The binder covered a surface of an NAD(P)H-binding protein from Actinomycetes formed by several loops and the neighboring parts of helices and strands. Aromatic and aliphatic side chains lay there among polar residues and exposed backbone groups.

Target sequence: MSTVKFAVAGATGRLGRHVVDVLAERGHQVVSMSRATGVDIITGTGLADALAGVDVIIDVASWHASDQAAATEFFRTATGNLHEAGQRAGVGHLVAVSIIGADKATAGFVAAQQVHEEATLAGPLPARLLRAAQFHEFVDQILDWRQGDVAYVPALPTQLVACRTVAETLVDLATDADAPGRSAPDTPIPEVAGPRREVMAEAARLLGARRGVKVVEVDGAGMPDAEIAAAGAFLPSPHAKLAGPTFQEWLASRG

Starting sequence of the 63-residue minibinder: GKRKITVTPEEKKTISAKFILNYFSLHDYDAPDFKELNKVLQSPETDFEISSELVDKIEAILA

Predicted starting complex, target first:
């Protein structure tokens, strides 16, 4: 097995930690790129040095803003910088993560992924995309958005996936010798999701029971994208890879 | 800096629901400290003095 040098943008984040772990476990060299490691992909600080000798970029960088314009500008700038610095460094290709349903979303962070996908595919590096379902780990954050000991959670159809499973799929995509060097806009973007259809409020109830948090289901009507979400817009396509544990299996494995 | 904001209990429910809809898949890059938001949502109070960044986020989500 040849050793490949990877750079991971967003390396210290929720998904990025797992990507770094998978790469290391498989014997690859990894450069962690985050502001915590001295690399700022918006300003370009530290980026050229981090990419020296790098063969592949895995982009799991993200912006946690409800403001769609700010998230859009983040993705446009960050993705452009990764492409440009990667090209100067001689990087072979870039792999980026997106969200299942990004092409259908009209608002928020999910809709900003449209710009992320466009910028990823438009840049000078050969680039590959993976769309992921909602993370099992996201349910913890939902419960943190509680009032007192009560979380108000919409019933949303989902097919939750472990962050680790997404990371494994990203590394598989990044190392697949048979994959095209560049994803084509008219070819289905690969998707990864968990093995079972679930409902967000029900997953929240299971985790809430362990944390002493009561879940009250709320109506999302009138909020952006609530109707398409309820209609299953963020569920995986028939071509999706279904992998990893169910939410209950994942929850049990945490102790 | 810090700024003052009033968030009613009903607005807290709206913030929670919209954050869930906006963040179906969290990809953390230098993730903002959600701990301040969690404290606002979990508090029984309505008046807060919090970071200008968080005020901007709350105002955007409620707009």
């Amino acid at each position: 097995m040849s050793t490949v040098k990877f750079a991971v943008a967003g390396a210290t984040g929720r998904l990025g930690r797992h990507v770094v772990d998978v790469l290391a476990e498989r014997g690859h060299q990894v450069v962690s790129m985050s502001r915590a490691t001295g690399v700022d992909i918006i300003t370009g600080t530290g980026l050229a040095d981090a990419l020296a000798g790098v063969d592949v970029i895995i982009d799991v960088a993200s912006w946690h803003a409800s403001d769609q314009a700010a998230a859009t500008e983040f993705f446009r700038t960050a993705t452009g910088n990764l492409h440009e610095a990667g090209q100067r460094a001689g990087v072979g290709h870039l792999v980026a993560v997106s969200i299942i349903g990004a092409d259908k979303a009209t608002a928020g962070f999910v809709a900003a992924q449209q710009v992320h996908e466009e910028a990823t595919l438009a840049g000078p590096l050969p680039a590959r995309l993976l769309r992921a379902a909602q993370f099992h780990e996201f349910v913890d954050q939902i419960l943190d958005w509680r009032q007192g000991d009560v979380a108000y959670v919409p019933a949303l159809p989902t097919q939750l996936v472990a962050c680790r499973t997404v990371a494994e799929t990203l590394v598989d995509l990044a190392t697949d010798a048979d994959a095209p060097g560049r994803s084509a806009p008219d070819t289905p973007i690969p998707e990864v999701a968990g093995p079972r259809r679930e409902v967000m409020a029900e997953a929240a109830r299971l985790l809430g029971a362990r944390r002493g948090v009561k879940v009250v289901e709320v109506d999302g009507a009138g909020m952006p994208d609530a109707e398409i979400a309820a209609a299953g817009a963020f569920l995986p396509s028939p071509h999706a890879k279904l992998a990893g544990p169910t939410f209950q299996e994942w929850l049990a494995s945490r102790g | 800096g810090k700024r003052k904001i009033t968030v009613t209990p009903e607005e807290k429910k709206t913030i929670s629901a919209k954050f869930i809809l906006n963040y179906f898949s969290l990809h953390d890059y230098d993730a903002p400290d959600f701990k301040e938001l969690n404290k606002v949502l979990q508090s029984p109070e309505t008046d807060f003095e919090i970071s200008s960044e968080l005020v901007d986020k709350i105002e955007a989500i409620l707009a």

All structures and effects on binding came from a prediction model and are best read as plausible estimates, not measurements. Each trial was made on, and compared with, the best design so far, called the incumbent. Mutations always refer to the binder.

Trial 1 combined p.Lys12Leu in helix 1 with p.Leu26Tyr in the following loop. Lys12 had rested against target Gln147, and Leu26 against target Arg14. The variant ranked worse and was dropped. It could not be placed reliably on the target, so contacts offered no explanation.

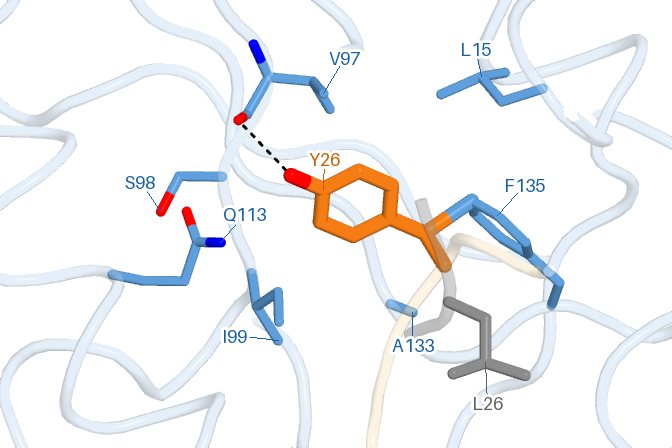
Binder p.Leu26Tyr with target Val97, Ile99 and Phe135, with the old side chain gray, the new one orange and target residues blue. Dashes in these pictures mark polar contacts in a single prediction; the text follows the consensus of the predictions, so the two can differ.

Trial 2 paired p.Lys13Ser with p.Tyr29Ala. Lys13 in helix 1 had touched target Tyr152, while Tyr29 in the loop had met target Gly10, Arg35, Ile41, Ala61 and Ser62 and hydrogen-bonded to the Ile41 backbone. The calculation disfavored the pair. No dependable binding mode emerged, although removing a well-connected aromatic ring was a plausible cost.

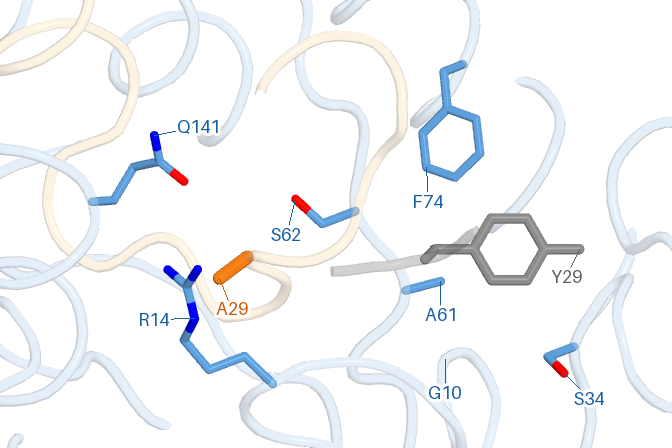
Binder p.Tyr29Ala, overlaid on the earlier pose, with target Gly10, Ala61 and Ser62.

Trial 3 introduced p.Phe24Gly in the loop and p.Lys57Leu in helix 3. Phe24 had lain against target Gln134, Leu156 and Phe234, and the Lys57 backbone had hydrogen-bonded to target Ser66. The variant was predicted to bind far more tightly and became the incumbent. The binder shifted, leaving Gly24 only grazing the target and Leu57 against target Ala65, Ser66 and Asp67. Binder Asn22 gained a backbone-to-backbone hydrogen bond with target Val110. Small, flexible glycine may have let the loop settle differently, but neither mutation was tested alone.

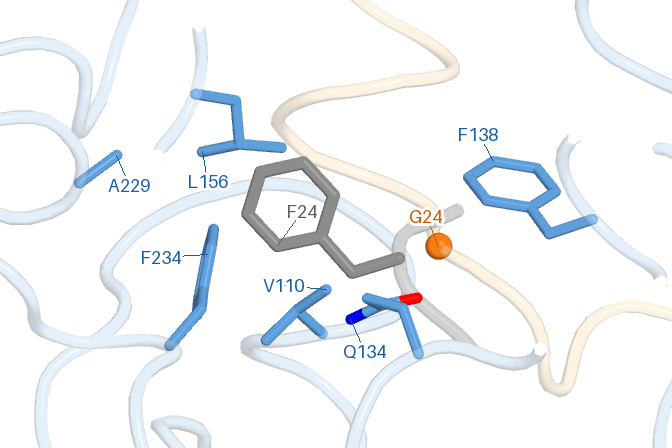
Binder p.Phe24Gly with target Val110, Gln134, Phe138, Leu156 and Phe234.

Trial 4 tested p.Ala17Leu with p.Ser25Met. Ala17 in helix 1 had touched target Met223. Ser25 in the loop had sat among target Gln134, Phe135 and Phe138, hydrogen-bonding to Gln134 and the Phe135 backbone. The pair was predicted to be tolerated, without displacing the incumbent. Leu17 additionally reached target Val218, while Met25 lay against target Ile99 and Gln134 without the hydrogen bonds. Added nonpolar contact may have offset the polar loss.

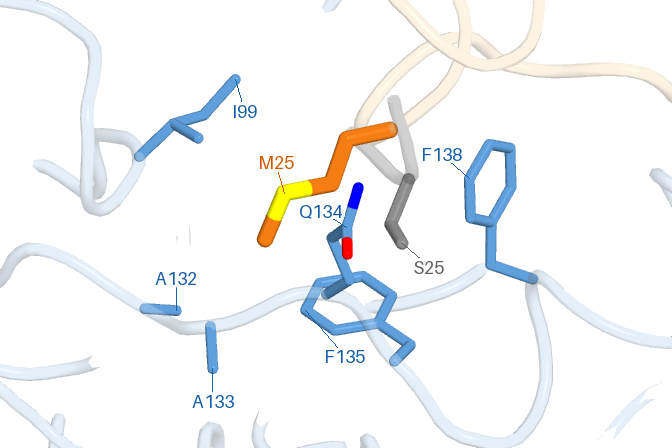
Binder p.Ser25Met with target Ile99, Gln134, Phe135 and Phe138.

Trial 5 changed the same hydrogen-bonding serine by p.Ser25Leu and added p.Ala60Arg in helix 3, where alanine had brushed target Asp67. This design was far inferior by the score. Arg60 formed a salt bridge with target Asp67, but Leu25 made no hydrogen bonds, and binder Asn22 lost its backbone bond to target Val110. Branched leucine perhaps fitted the site less easily than flexible methionine.

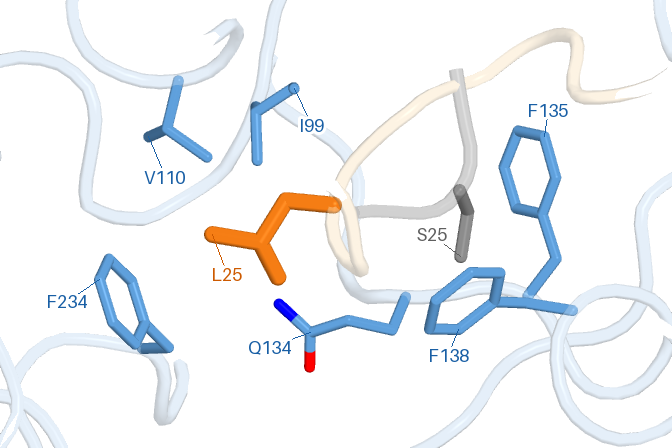
Binder p.Ser25Leu with target Ile99, Val110, Gln134 and Phe234.

Trial 6 made p.Ala17Val and p.Phe19Leu in helix 1, at residues that had contacted target Met223 and Trp145, respectively. The calculation favored the variant, and both mutations were carried forward. Each new side chain kept the same partner. Binder Asn22 gained hydrogen bonds to target Ala107 and Asp225 and lost one to Pro224, while binder Ser25 lost those to target Gln134. A closer hydrophobic fit was possible, although the contacts did not establish it.

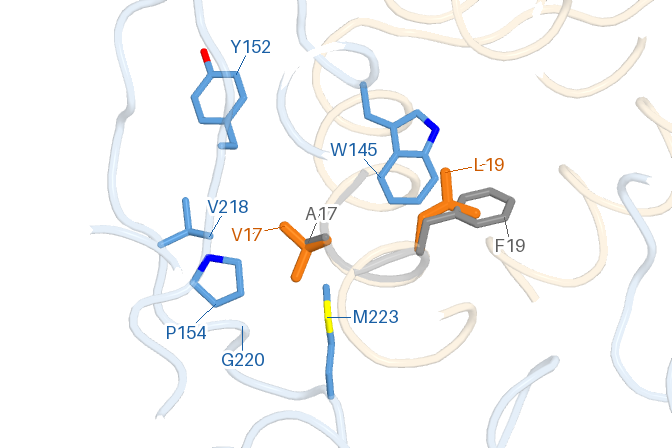
Binder p.Ala17Val and p.Phe19Leu with target Trp145, Tyr152 and Met223.

Trial 7 combined p.Lys12Tyr and p.Leu19Val, replacing residues that had leaned on target Gln147 and Trp145. The result ranked far worse. Both contacts persisted, but hydrogen bonds from binder Pro9 to target Gln147 and from binder Asn22 to target Ala107 disappeared. Valine is shorter than leucine and less suited to a helix, which may have mattered, though the tyrosine could also have been responsible.

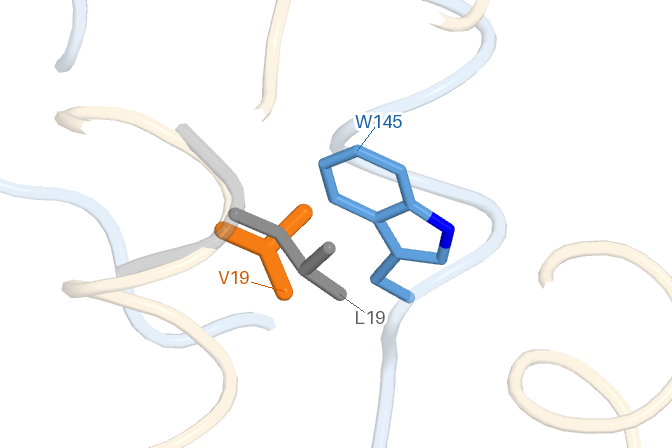
Binder p.Leu19Val with target Trp145.

Trial 8 brought p.Lys18Phe and p.Asn22Glu into helix 1. Lys18 had touched target Met223, and Asn22 had hydrogen-bonded to target Ala107, Phe109, Val110 and Asp225. Predicted binding was essentially unchanged, and the incumbent stayed. Phe18 added contact with target Pro224. Glu22 retained the backbone bonds to target Phe109 and Val110 but placed its negative charge near Asp225, so repulsion may have cancelled any gain in packing.

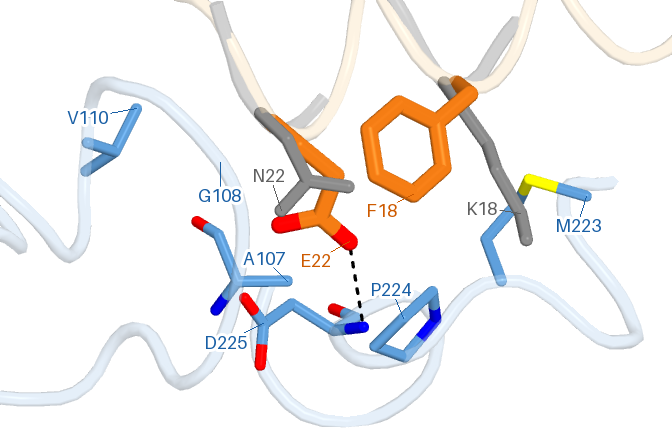
Binder p.Asn22Glu and p.Lys18Phe with target Ala107, Val110, Met223, Pro224 and Asp225.

Trial 9 applied p.Pro9Leu and p.Leu21Ile, toward opposite ends of helix 1. The Pro9 backbone had hydrogen-bonded to target Gln147, and Leu21 had rested on target Asp225 and Ala226. The pair was predicted to be severely damaging. The model found no trustworthy placement for this binder, leaving the cause unresolved.

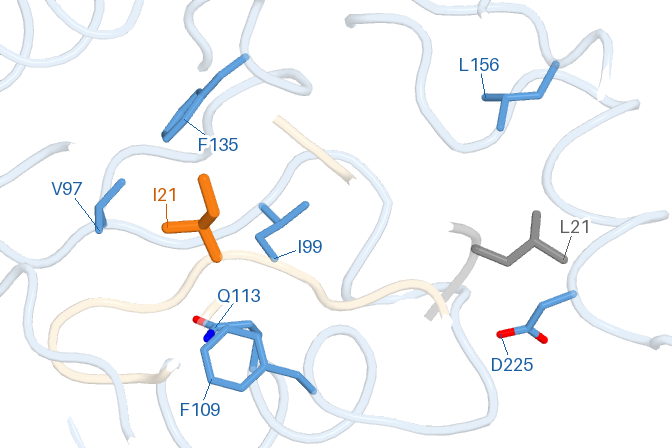
Binder p.Leu21Ile, overlaid on the earlier pose, with target Phe109, Leu156 and Asp225.

Trial 10 joined p.Leu19Pro to p.Asn22Asp. Leu19 had contacted target Trp145, while Asn22 had linked target Ala107, Phe109 and Val110 with Asp225. The variant was predicted to bind much more weakly. Pro19 still touched target Trp145, and Asp22 still bonded to target Phe109 and Val110, but no longer to Ala107 or Asp225. Proline lacks a backbone amide hydrogen and probably strained the helix, although the aspartate may have contributed.

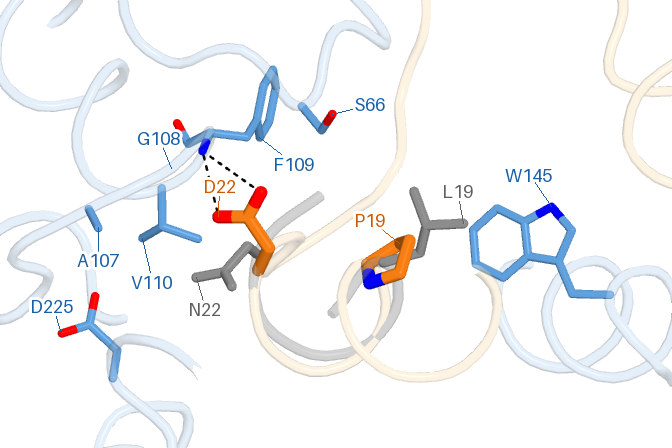
Binder p.Asn22Asp and p.Leu19Pro with target Phe109, Val110, Trp145 and Asp225.

Trial 11 tested p.Ser16Ile alongside p.Ser25Leu. Ser16 in helix 1 had touched target Trp145, and Ser25 had hydrogen-bonded to the backbone of target Phe135. The calculation strongly disfavored the combination. Ile16 kept its tryptophan contact, whereas Leu25 met target Ile99, Gln134 and Phe135 without the hydrogen bond. Two large setbacks with different partner mutations pointed toward leucine at position 25, without isolating it.

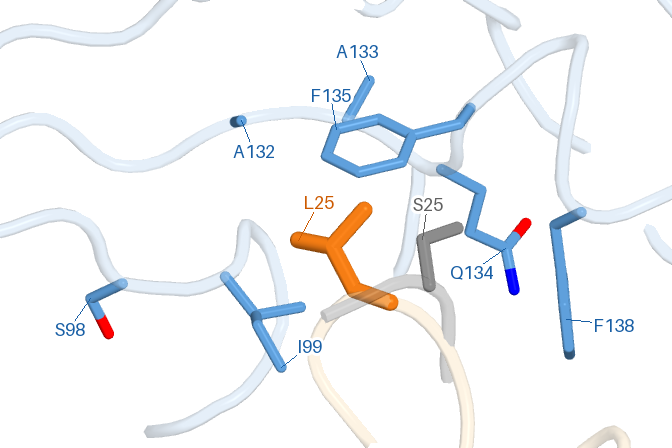
Binder p.Ser25Leu with target Ile99, Gln134, Phe135 and Phe138.

Trial 12 comprised p.Leu26Val and p.Leu57Tyr. Leu26 had nestled against target Val97, Ser98, Ile99, Phe109 and Phe135, with a backbone hydrogen bond to Ser62. Leu57 had covered target Ala65, Ser66 and Asp67. By the score, the variant was greatly inferior. No reliable complex was obtained, so it remained conjecture that valine underfilled the hydrophobic patch or that tyrosine crowded the target loop.

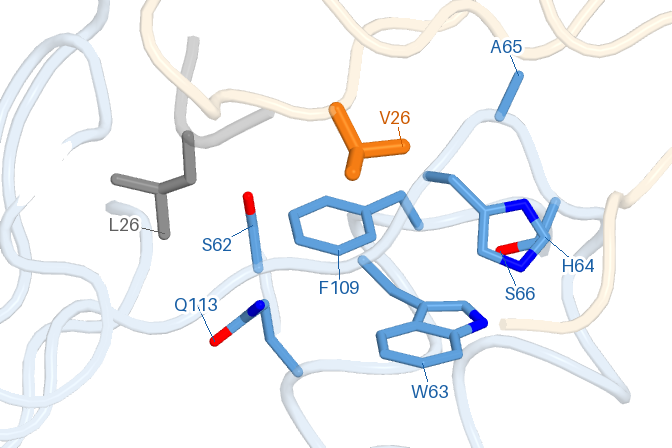
Binder p.Leu26Val, overlaid on the earlier pose, with target Ser62, His64 and Phe109.

Trial 13 combined p.Lys13Leu with p.Asp33Val. Lys13 had lain against target Tyr152, and Asp33 in helix 2 had hydrogen-bonded to target His64 and the Ala65 backbone. The pair was predicted to be advantageous and was carried forward. Leu13 kept the tyrosine contact, Val33 had no consistent partner, and binder Thr14 and Tyr23 gained contacts with target Met223 and Ser66, respectively. Leucine may have suited the aromatic ring better than lysine did, and the aspartate's bonds appeared dispensable, but the two effects were not separated.

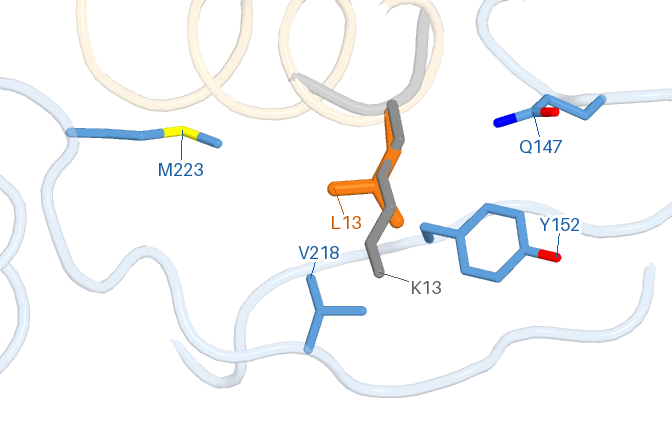
Binder p.Lys13Leu with target Gln147, Tyr152, Val218 and Met223.

Trial 14 made p.Lys12Ser and p.Asp28Met. Lys12 had touched target Gln147. Asp28 in the loop had run along target Ser62, Trp63 and His64, its backbone hydrogen-bonding to Ser62 and Trp63. The design ranked far worse than the incumbent. Ser12 kept its partner, while Met28 lay against target Trp63 and Phe109 without those bonds. The long nonpolar side chain may have drawn the loop out of register, although the loss of the lysine could not be discounted.

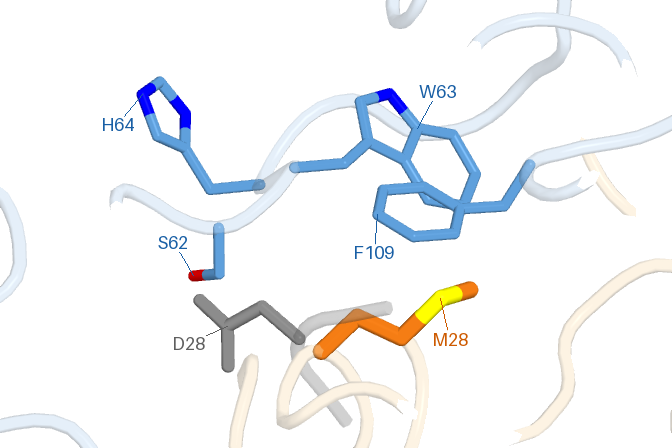
Binder p.Asp28Met with target Ser62, Trp63, His64 and Phe109.

Trial 15 placed p.Asn38Tyr and p.Leu41Phe in helix 2. Asn38 had hydrogen-bonded to target Trp145, and Leu41 had pressed against the same residue. The variant was predicted to bind more weakly. Tyr38 instead touched target Asp144 and bonded to Arg146, while Phe41 contacted target Trp145 and Arg146. Two aromatic rings may have been too bulky here, or the lost bond to the tryptophan may have mattered.

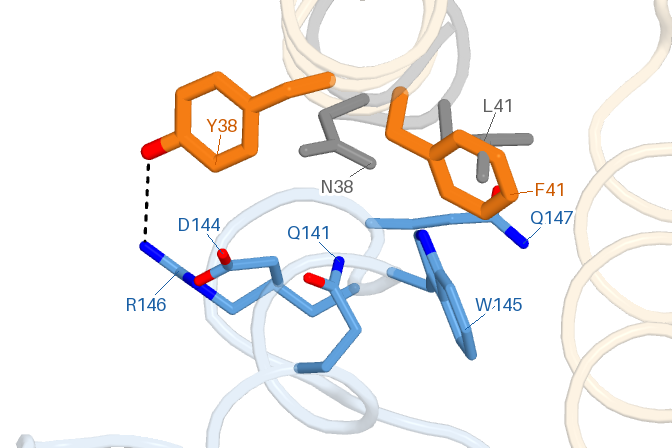
Binder p.Leu41Phe and p.Asn38Tyr with target Asp144, Trp145 and Arg146.

Trial 16 paired p.Leu21Ile with p.Asn38Thr. Leu21 had contacted target Leu156 and Ala226, and Asn38 had bonded to target Trp145. The variant ranked about level with the incumbent, which was retained. Ile21 met target Pro154, Asp225 and Ala226, and Thr38 preserved the bond to target Trp145, suggesting that a small polar residue sufficed. Tolerance of isoleucine here also cast suspicion on p.Pro9Leu in trial 9, although the backgrounds differed.

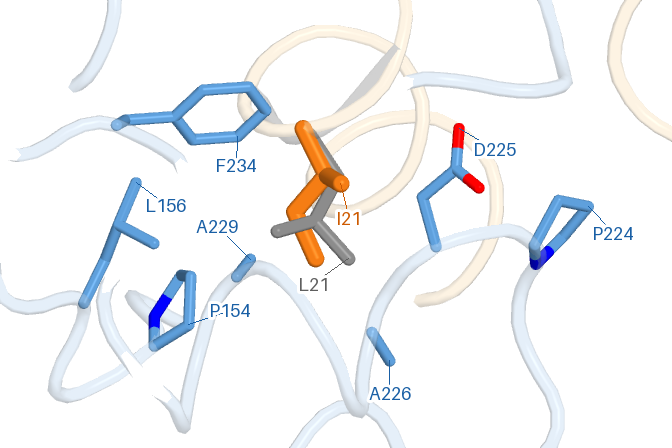
Binder p.Leu21Ile with target Pro154, Leu156, Asp225 and Ala226.

The best design overall was that of trial 13, which ranked far better than the start and had a confidently predicted interface. It carried p.Lys13Leu, p.Ala17Val, p.Phe19Leu, p.Phe24Gly, p.Asp33Val and p.Lys57Leu.

Final sequence: GKRKITVTPEEKLTISVKLILNYGSLHDYDAPVFKELNKVLQSPETDFEISSELVDLIEAILA

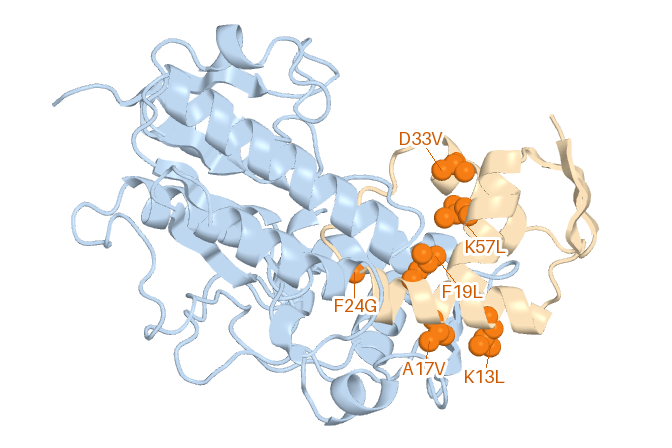
The final complex, with the target pale blue, the binder pale orange and side chains that differ from the start as orange spheres.

The predictions favored a binder with medium-sized aliphatic side chains along helix 1: Leu13 on target Tyr152, Val17 on target Met223, Leu19 and Ile20 on target Trp145, and leucine or isoleucine at position 21 beside target Ala226. The backbone of binder residue 22 paired with target Phe109 and Val110. In the loop, the favored combination was Gly24, a small hydrogen-bonding Ser25 at target Phe135, a hydrophobic Leu26 against target Val97 and Ile99, and Asp28 with its backbone bonded to target Ser62 and Trp63. A small polar residue at binder position 38 and leucine at 41 suited target Trp145, while binder Leu57 covered target Ser66.

The calculation disfavored variants with leucine at binder position 25, valine or proline at 19, methionine at 28, or aromatic residues at both 38 and 41, as well as every variant that replaced binder Pro9, Lys12, Leu26 or Tyr29. Because mutations always came in pairs, each of these single-position preferences remained an inference.